Designing a minibinder for a Streptomyces DUF6415 family natural product biosynthesis protein

Target sequence: MISTDHLAAPMLPSMGLLSEAQVRGQDCVFCGAMAAIDLGRQDAKCLDAVVSWFPRACRACAGGGYVDGLIAAACAACRDLPRPEQMLDLYLRLRHEVRRRLPIAQKAVQSADQGTLGWHAHQRIVDAAKDALLEPTGDDPSPLVLAMRCSELGRRLTDLTPYQPESVALTAARAEARRKTPARSQPPRGAPE

Starting binder sequence: MDRIERLKKALKEFLAYMPRKLKRVRKRFRKFKNDEDAKEDLKYQLKEFAKDFGEFFRFFFKR

All structures and binding effects described here are computed predictions, and none has been measured.

1. The starting binder has no dependable modelled pose, so no contacts can be assigned to its first-helix arginines R20 and R28. What does R20→H/R28→S do? Prediction: Binding is weaker. The variant also lacks a dependable pose, leaving no contacts to explain the difference. The starting design remains the parent sequence, the best so far and the basis for the next variant.

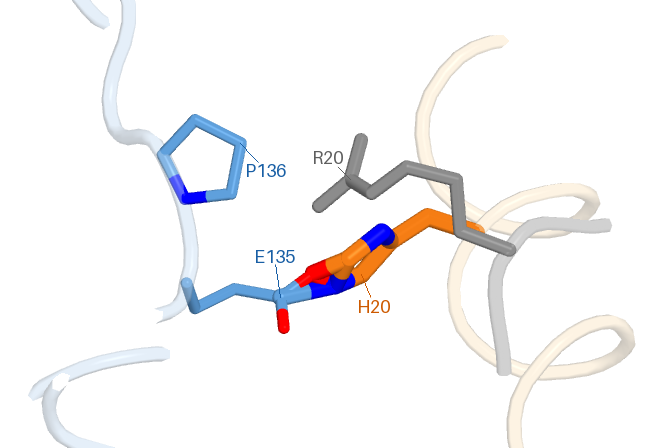
Binder R20→H near target E135 and P136, with the old side chain in gray, the new one in orange and target residues in blue. These views use one predicted model apiece and draw its polar contacts as dashes; the text follows the consensus of the predictions, so the two can differ.

2. Binder A10, also in the first helix, has no assignable partner either. How does the larger side chain of A10→L fare? Prediction: The modelled interface improves. A defined pose emerges, with L10 resting against target L144. Leucine probably reaches a nonpolar surface that alanine is too short to cover. This variant becomes the parent sequence.

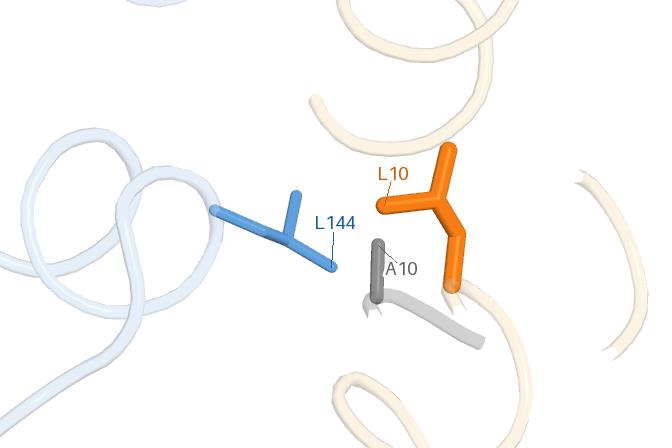
Binder A10→L beside target L144.

3. Binder E13 hydrogen-bonds to target S142. In the binder's second helix, D37 lies against target H120, and E48 forms salt bridges with target R155 and R156. What follows from E13→F/D37→E/E48→D? Prediction: The combination is predicted to weaken binding and is dropped. F13 trades the hydrogen bond for contact with target L144 and V145, while E37 stays at H120. D48 keeps the salt bridges but sits near the like-charged target E152. Binder F14 also loses target M148. Repulsion and lost contacts may both contribute.

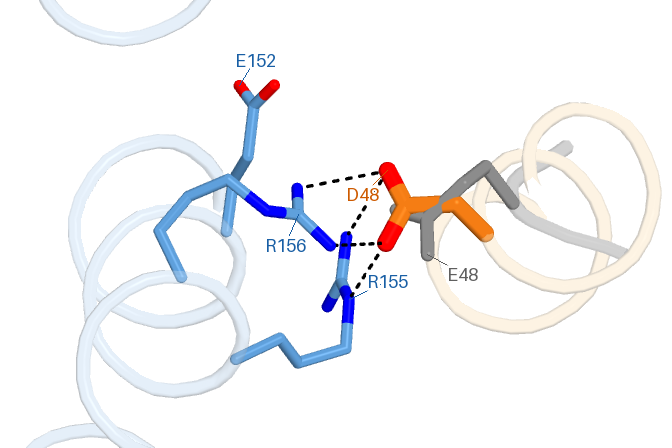
Binder E48→D with target E152, R155 and R156.

4. Binder R20 sits close to another positive charge, target R149. Does R20→L make a difference? Prediction: The modelled interface is about as good as before. L20 removes the like-charge pairing and touches target E135, but a nonpolar side chain has little to offer a carboxylate. The repulsion may have cost little in the first place. The parent sequence keeps R20.

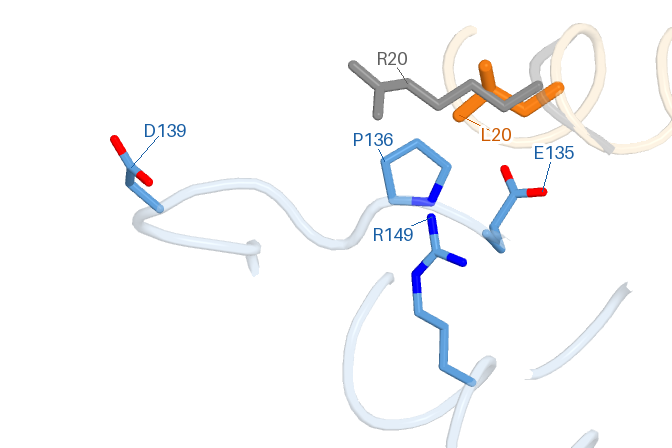
Binder R20→L with target E135, P136, D139 and R149.

5. In the binder's second helix, E55 touches target C78 and S151, and F59 fills a nonpolar patch made of target C78, L81, P143, L144 and A147. What happens with E55→M/F59→I? Prediction: Binding is weaker, and the pose becomes uncertain. Isoleucine may cover the patch less well than an aromatic ring, although the methionine could share the blame. Neither substitution is kept.

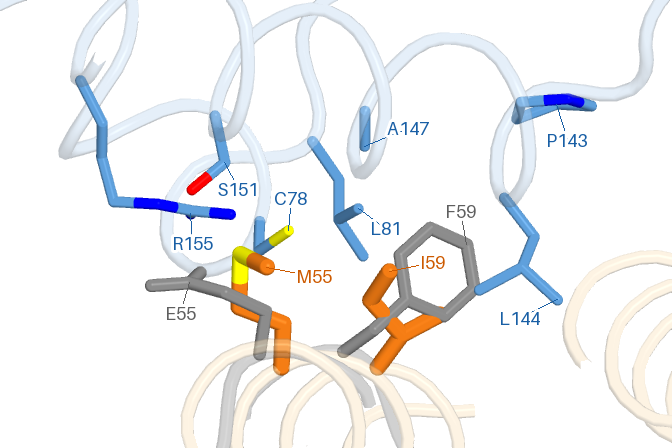
Binder E55→M/F59→I with target C78, L81, P143, L144, A147, S151 and R155.

6. Binder F14 leans on target M148, while binder F59 occupies the patch around target L144. What comes of enlarging one and shrinking the other with F14→W/F59→V? Prediction: The modelled interface deteriorates sharply, and no reliable pose remains. Valine is plausibly too small for the patch, but this pair alone cannot separate its effect from that of tryptophan. The parent sequence stands.

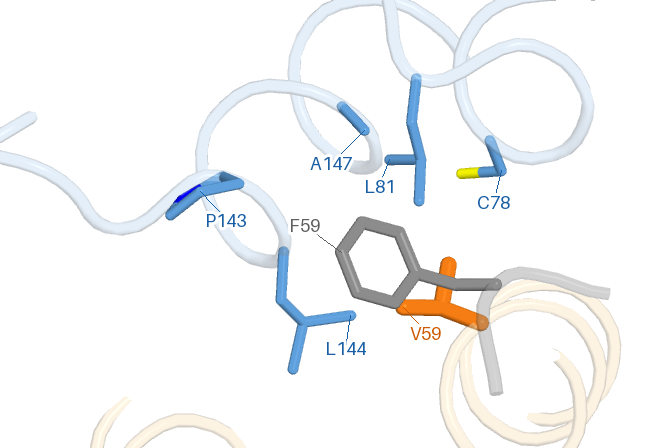
Binder F59→V with target C78, L81, P143, L144 and A147.

7. Binder E13 hydrogen-bonds to target S142, and binder D52 touches target M148 while pairing with target R155. Binder K62 lies along target R79 and L81 and hydrogen-bonds to the R79 backbone. How does E13→R/D52→W/K62→R compare? Prediction: Binding is much weaker, with no trustworthy pose, and the variant is discarded. Tryptophan cannot form the salt bridge of D52, and R13 reverses a charge. Either could matter, as could the change at 62.

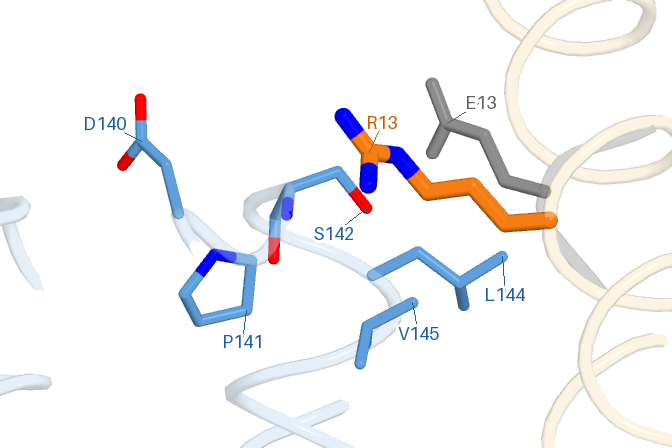
Binder E13→R, superimposed on the parent's pose, with target D140, P141, S142, L144 and V145.

8. Binder R24, in the first helix, reaches across target D131 and L134. Binder E13 and K62 still hydrogen-bond to target S142 and the R79 backbone. What is the effect of E13→F/R24→N/K62→Q? Prediction: These substitutions are predicted to weaken binding greatly, and none is retained. The model cannot place the binder with certainty. Asparagine lacks arginine's reach and its positive charge beside an acidic target residue, which is one possible cause among the three changes.

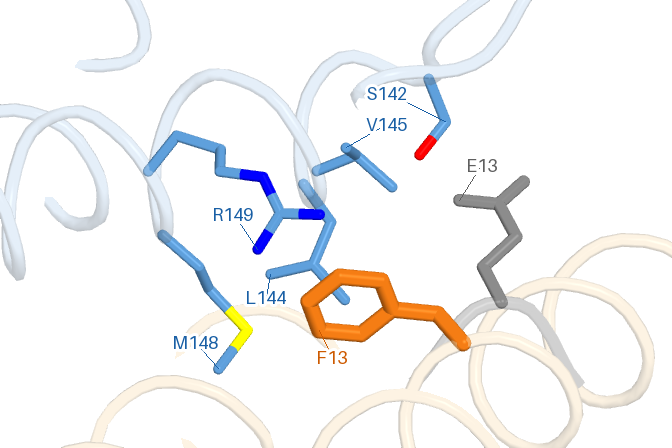
Binder E13→F with target S142, L144, V145, M148 and R149.

9. Binder F14 and F56, on different helices, contact target M148 and L144 respectively. What does the pair F14→L/F56→N do? Prediction: The modelled interface deteriorates severely and loses its defined pose. Replacing both rings with smaller side chains, one of them polar, probably strips away too much nonpolar surface. The parent sequence keeps both phenylalanines.

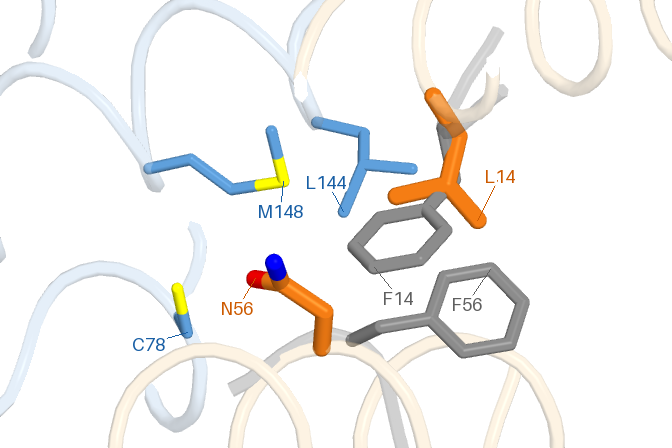
Binder F14→L/F56→N with target C78, L144 and M148.

10. Binder F14 rests on target M148, and binder E55 on target C78 and S151. Where does F14→W/E55→V lead? Prediction: Binding is essentially unchanged. W14 touches target L144 as well as M148, and V55 meets target C78, A147 and M148. Meanwhile, binder F56 loses target L144 and binder R58 loses target R79, so gains and losses may cancel. Tolerance of W14 here points toward F59→V as the main problem in variant 6. The parent sequence stays as it is.

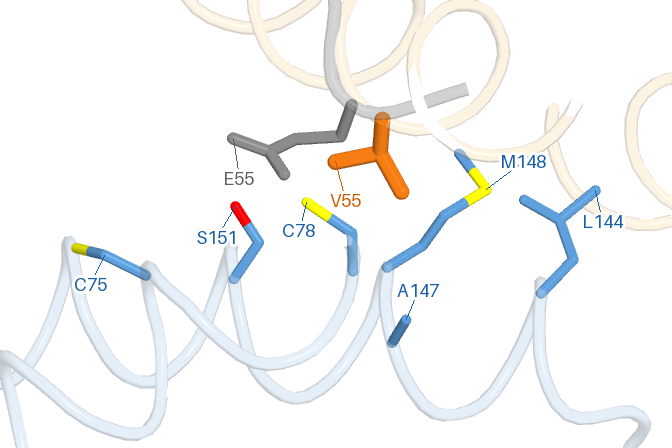
Binder E55→V with target C75, C78, L144, A147, M148 and S151.

11. Binder D37 touches target H120, and binder F59 sits among target C78, L81, P143, L144 and A147. What results from the conservative pair D37→E/F59→Y? Prediction: Binding is stronger, and this becomes the parent sequence. Both new residues keep the partners of the old ones, so the contacts do not explain the gain. Glutamate adds reach, and tyrosine adds a hydroxyl while preserving the ring, but neither can be credited alone.

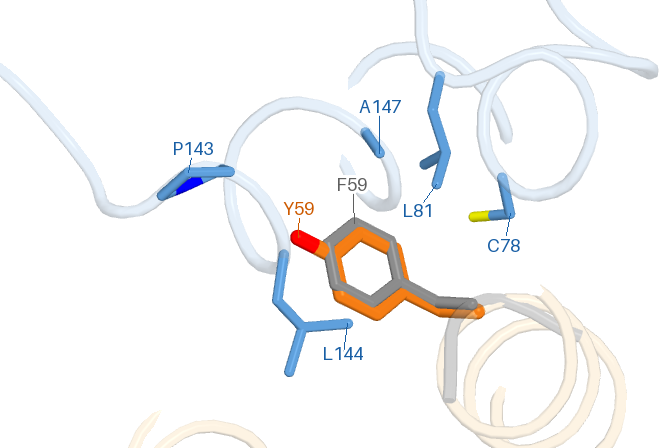
Binder F59→Y with target C78, L81, P143, L144 and A147.

12. Binder P19 and K27, in the first helix, make no lasting contact with the target, and binder E40 only grazes target R124. Does P19→A/K27→R/E40→T matter? Prediction: The modelled interface improves, and all three substitutions are carried forward. A19 and R27 remain clear of the target, T40 still just brushes R124, and binder Y17 loses target V145. No new contact accounts for the result. Replacing proline may steady the helix, though that change is not tested alone.

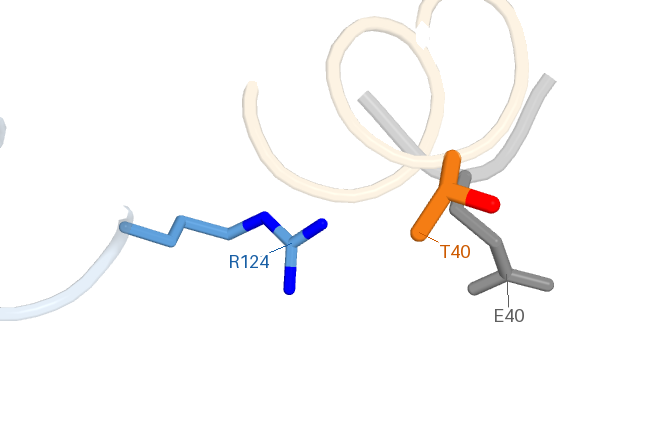
Binder E40→T near target R124.

13. Binder D41, in the second helix, forms a salt bridge with target R124. What does D41→L bring? Prediction: Binding stays about the same. L41 finds no steady partner, and binder Y59 loses its touch on target C78. The salt bridge seems dispensable, perhaps because water competes for its charges. With nothing gained, the parent sequence retains D41.

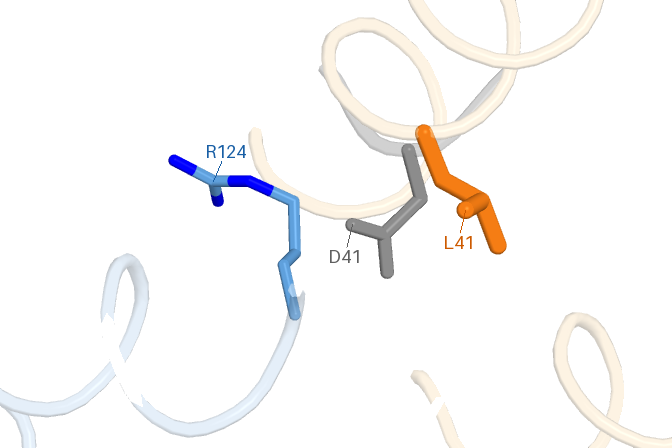
Binder D41→L near target R124.

14. Binder F14 contacts target M148, and binder E37 now hydrogen-bonds to target H120. Binder Y44 lies over target R124 and A128 and hydrogen-bonds to target R156. How does F14→S/E37→Q/Y44→W perform? Prediction: The modelled interface deteriorates markedly, and the variant is set aside. S14 only skims target S142, L144 and V145. Q37 and W44 remain against their partners but lose the hydrogen bonds. Binder D52 and E55 also slip off M148, so poorer burial of that methionine may add to the cost.

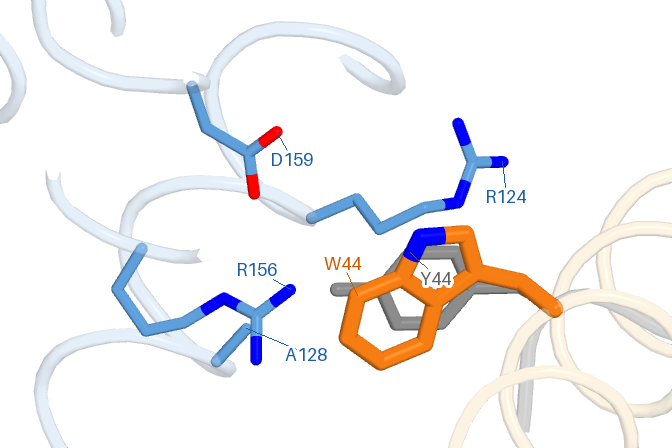
Binder Y44→W with target R124, A128, R156 and D159.

15. Binder R24 lies against target D131 and L134, hydrogen-bonds to the D131 backbone and forms a salt bridge with target E135. Binder Y44 contacts target R124, A128 and R156. What if both become acidic, in R24→D/Y44→E? Prediction: Binding is far weaker, so the parent sequence stands. The pose shifts, D24 faces the like charges of D131 and E135, and E44 makes no steady contact. Binder R20 and K21 pair with E135 instead, apparently without making up for the repulsion and the missing ring.

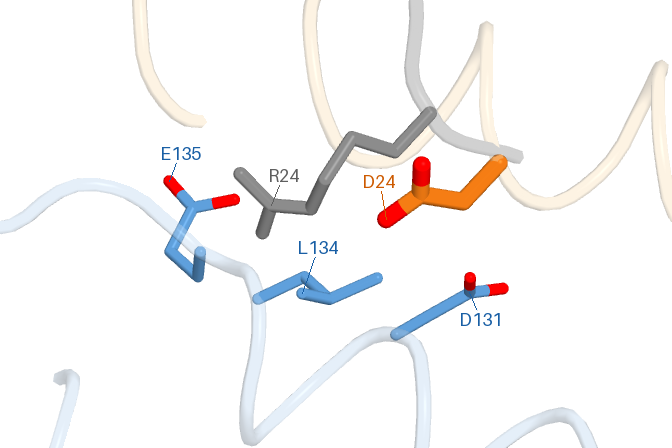
Binder R24→D with target D131, L134 and E135.

16. Binder Y59 covers target C78, L81, P143, L144 and A147, and in the current parent sequence it also hydrogen-bonds to the L144 backbone. What does Y59→L do on its own? Prediction: This substitution is predicted to weaken binding, and Y59 stays. Leucine keeps C78, L81 and L144 but loses P143, A147 and the hydrogen bond. Together with the isoleucine and valine variants, this suggests that the patch prefers a broad aromatic ring.

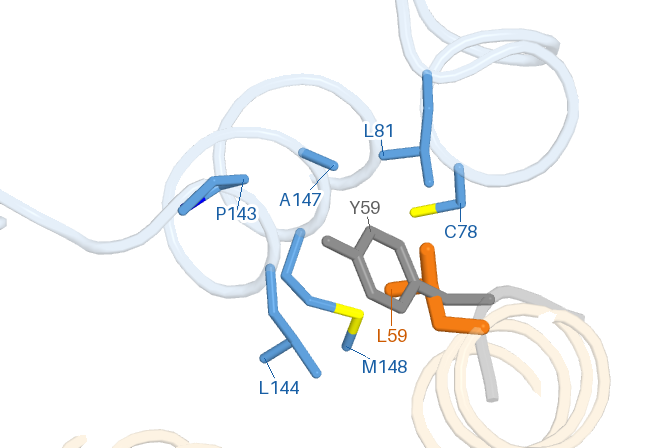
Binder Y59→L with target C78, L81, P143, L144, A147 and M148.

17. Binder L10 touches target L144, while binder R28 lies along target D127 and forms a salt bridge with target D131. What is the outcome of L10→Y/R28→S? Prediction: The modelled interface deteriorates, and the pair is not kept. Y10 makes only glancing contact with L144, and S28 has no steady partner. Tyrosine may fit less well than leucine, and serine is short and uncharged, so either could be responsible.

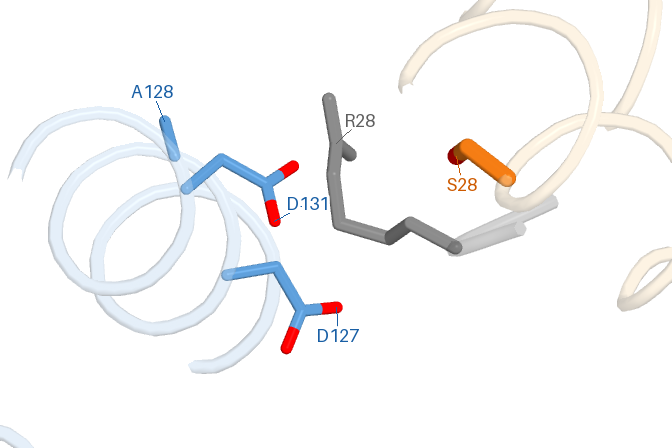
Binder R28→S with target D127, A128 and D131.

18. Binder E13 hydrogen-bonds to target S142, binder R24 engages target D131, L134 and E135, and binder E48 pairs with target R155 and R156. What follows from E13→F/R24→D/E48→D? Prediction: Binding is much weaker, and the parent sequence is retained. F13 touches target V145 but loses the hydrogen bond. D24 sits near the negative D131 and E135, and D48, though still paired with both arginines, lies close to target E152. Added repulsion at both acidic sites is a likely contributor.

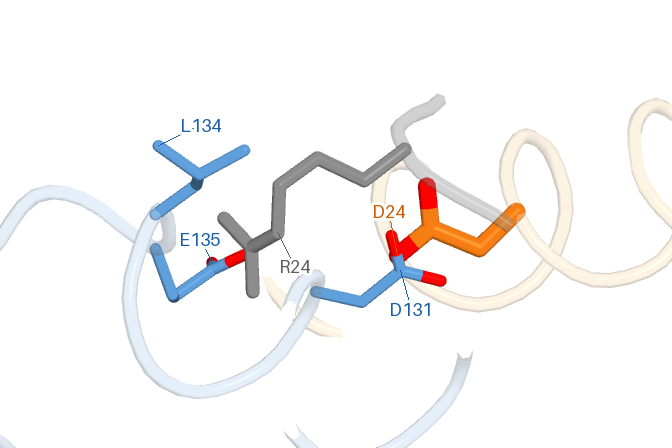
Binder R24→D with target D131, L134 and E135.

The best design overall is variant 12, which carries A10→L/P19→A/K27→R/D37→E/E40→T/F59→Y. Its predicted binding is far stronger than that of the start, and its interface is modelled with confidence.

Final binder sequence: MDRIERLKKLLKEFLAYMARKLKRVRRRFRKFKNDEEAKTDLKYQLKEFAKDFGEFFRYFFKR

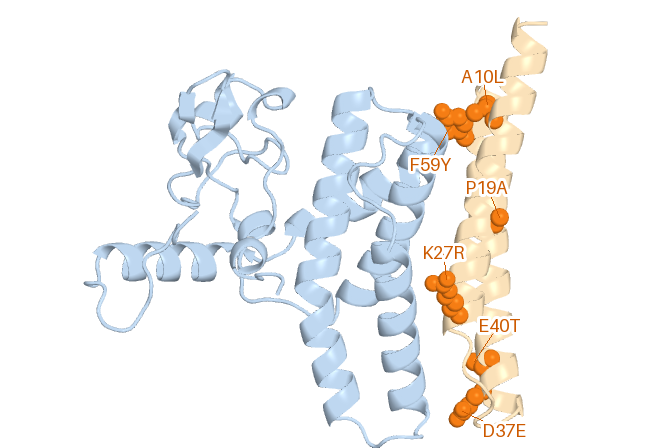
The whole final complex, with the target in pale blue, the binder in pale orange and the side chains that differ from the start as orange spheres.

The predictions favor a binder that covers the target's nonpolar surface around L144 and M148. Single substitutions support leucine over alanine at binder position 10, against target L144, and tyrosine over leucine at 59, in the patch from target C78 and L81 to A147. Combined substitutions suggest keeping aromatic rings at binder 14 and 56 as well.

Around this core, the models favor matching charges: arginines at binder 24 and 28 for target D131 and E135, and binder E48 and D52 for target R155 and R156. Binder E13, E37 and Y44 supply hydrogen bonds to target S142, H120 and R156, though their separate worth is untested. Binder positions 20 and 41 accept leucine with little predicted change.

The predictions argue against smaller aliphatic side chains at binder 59. More tentatively, they also disfavor shrinking 14 or 56, placing an acid at 24, shortening 28 or 48, and leaving a proline within the first helix.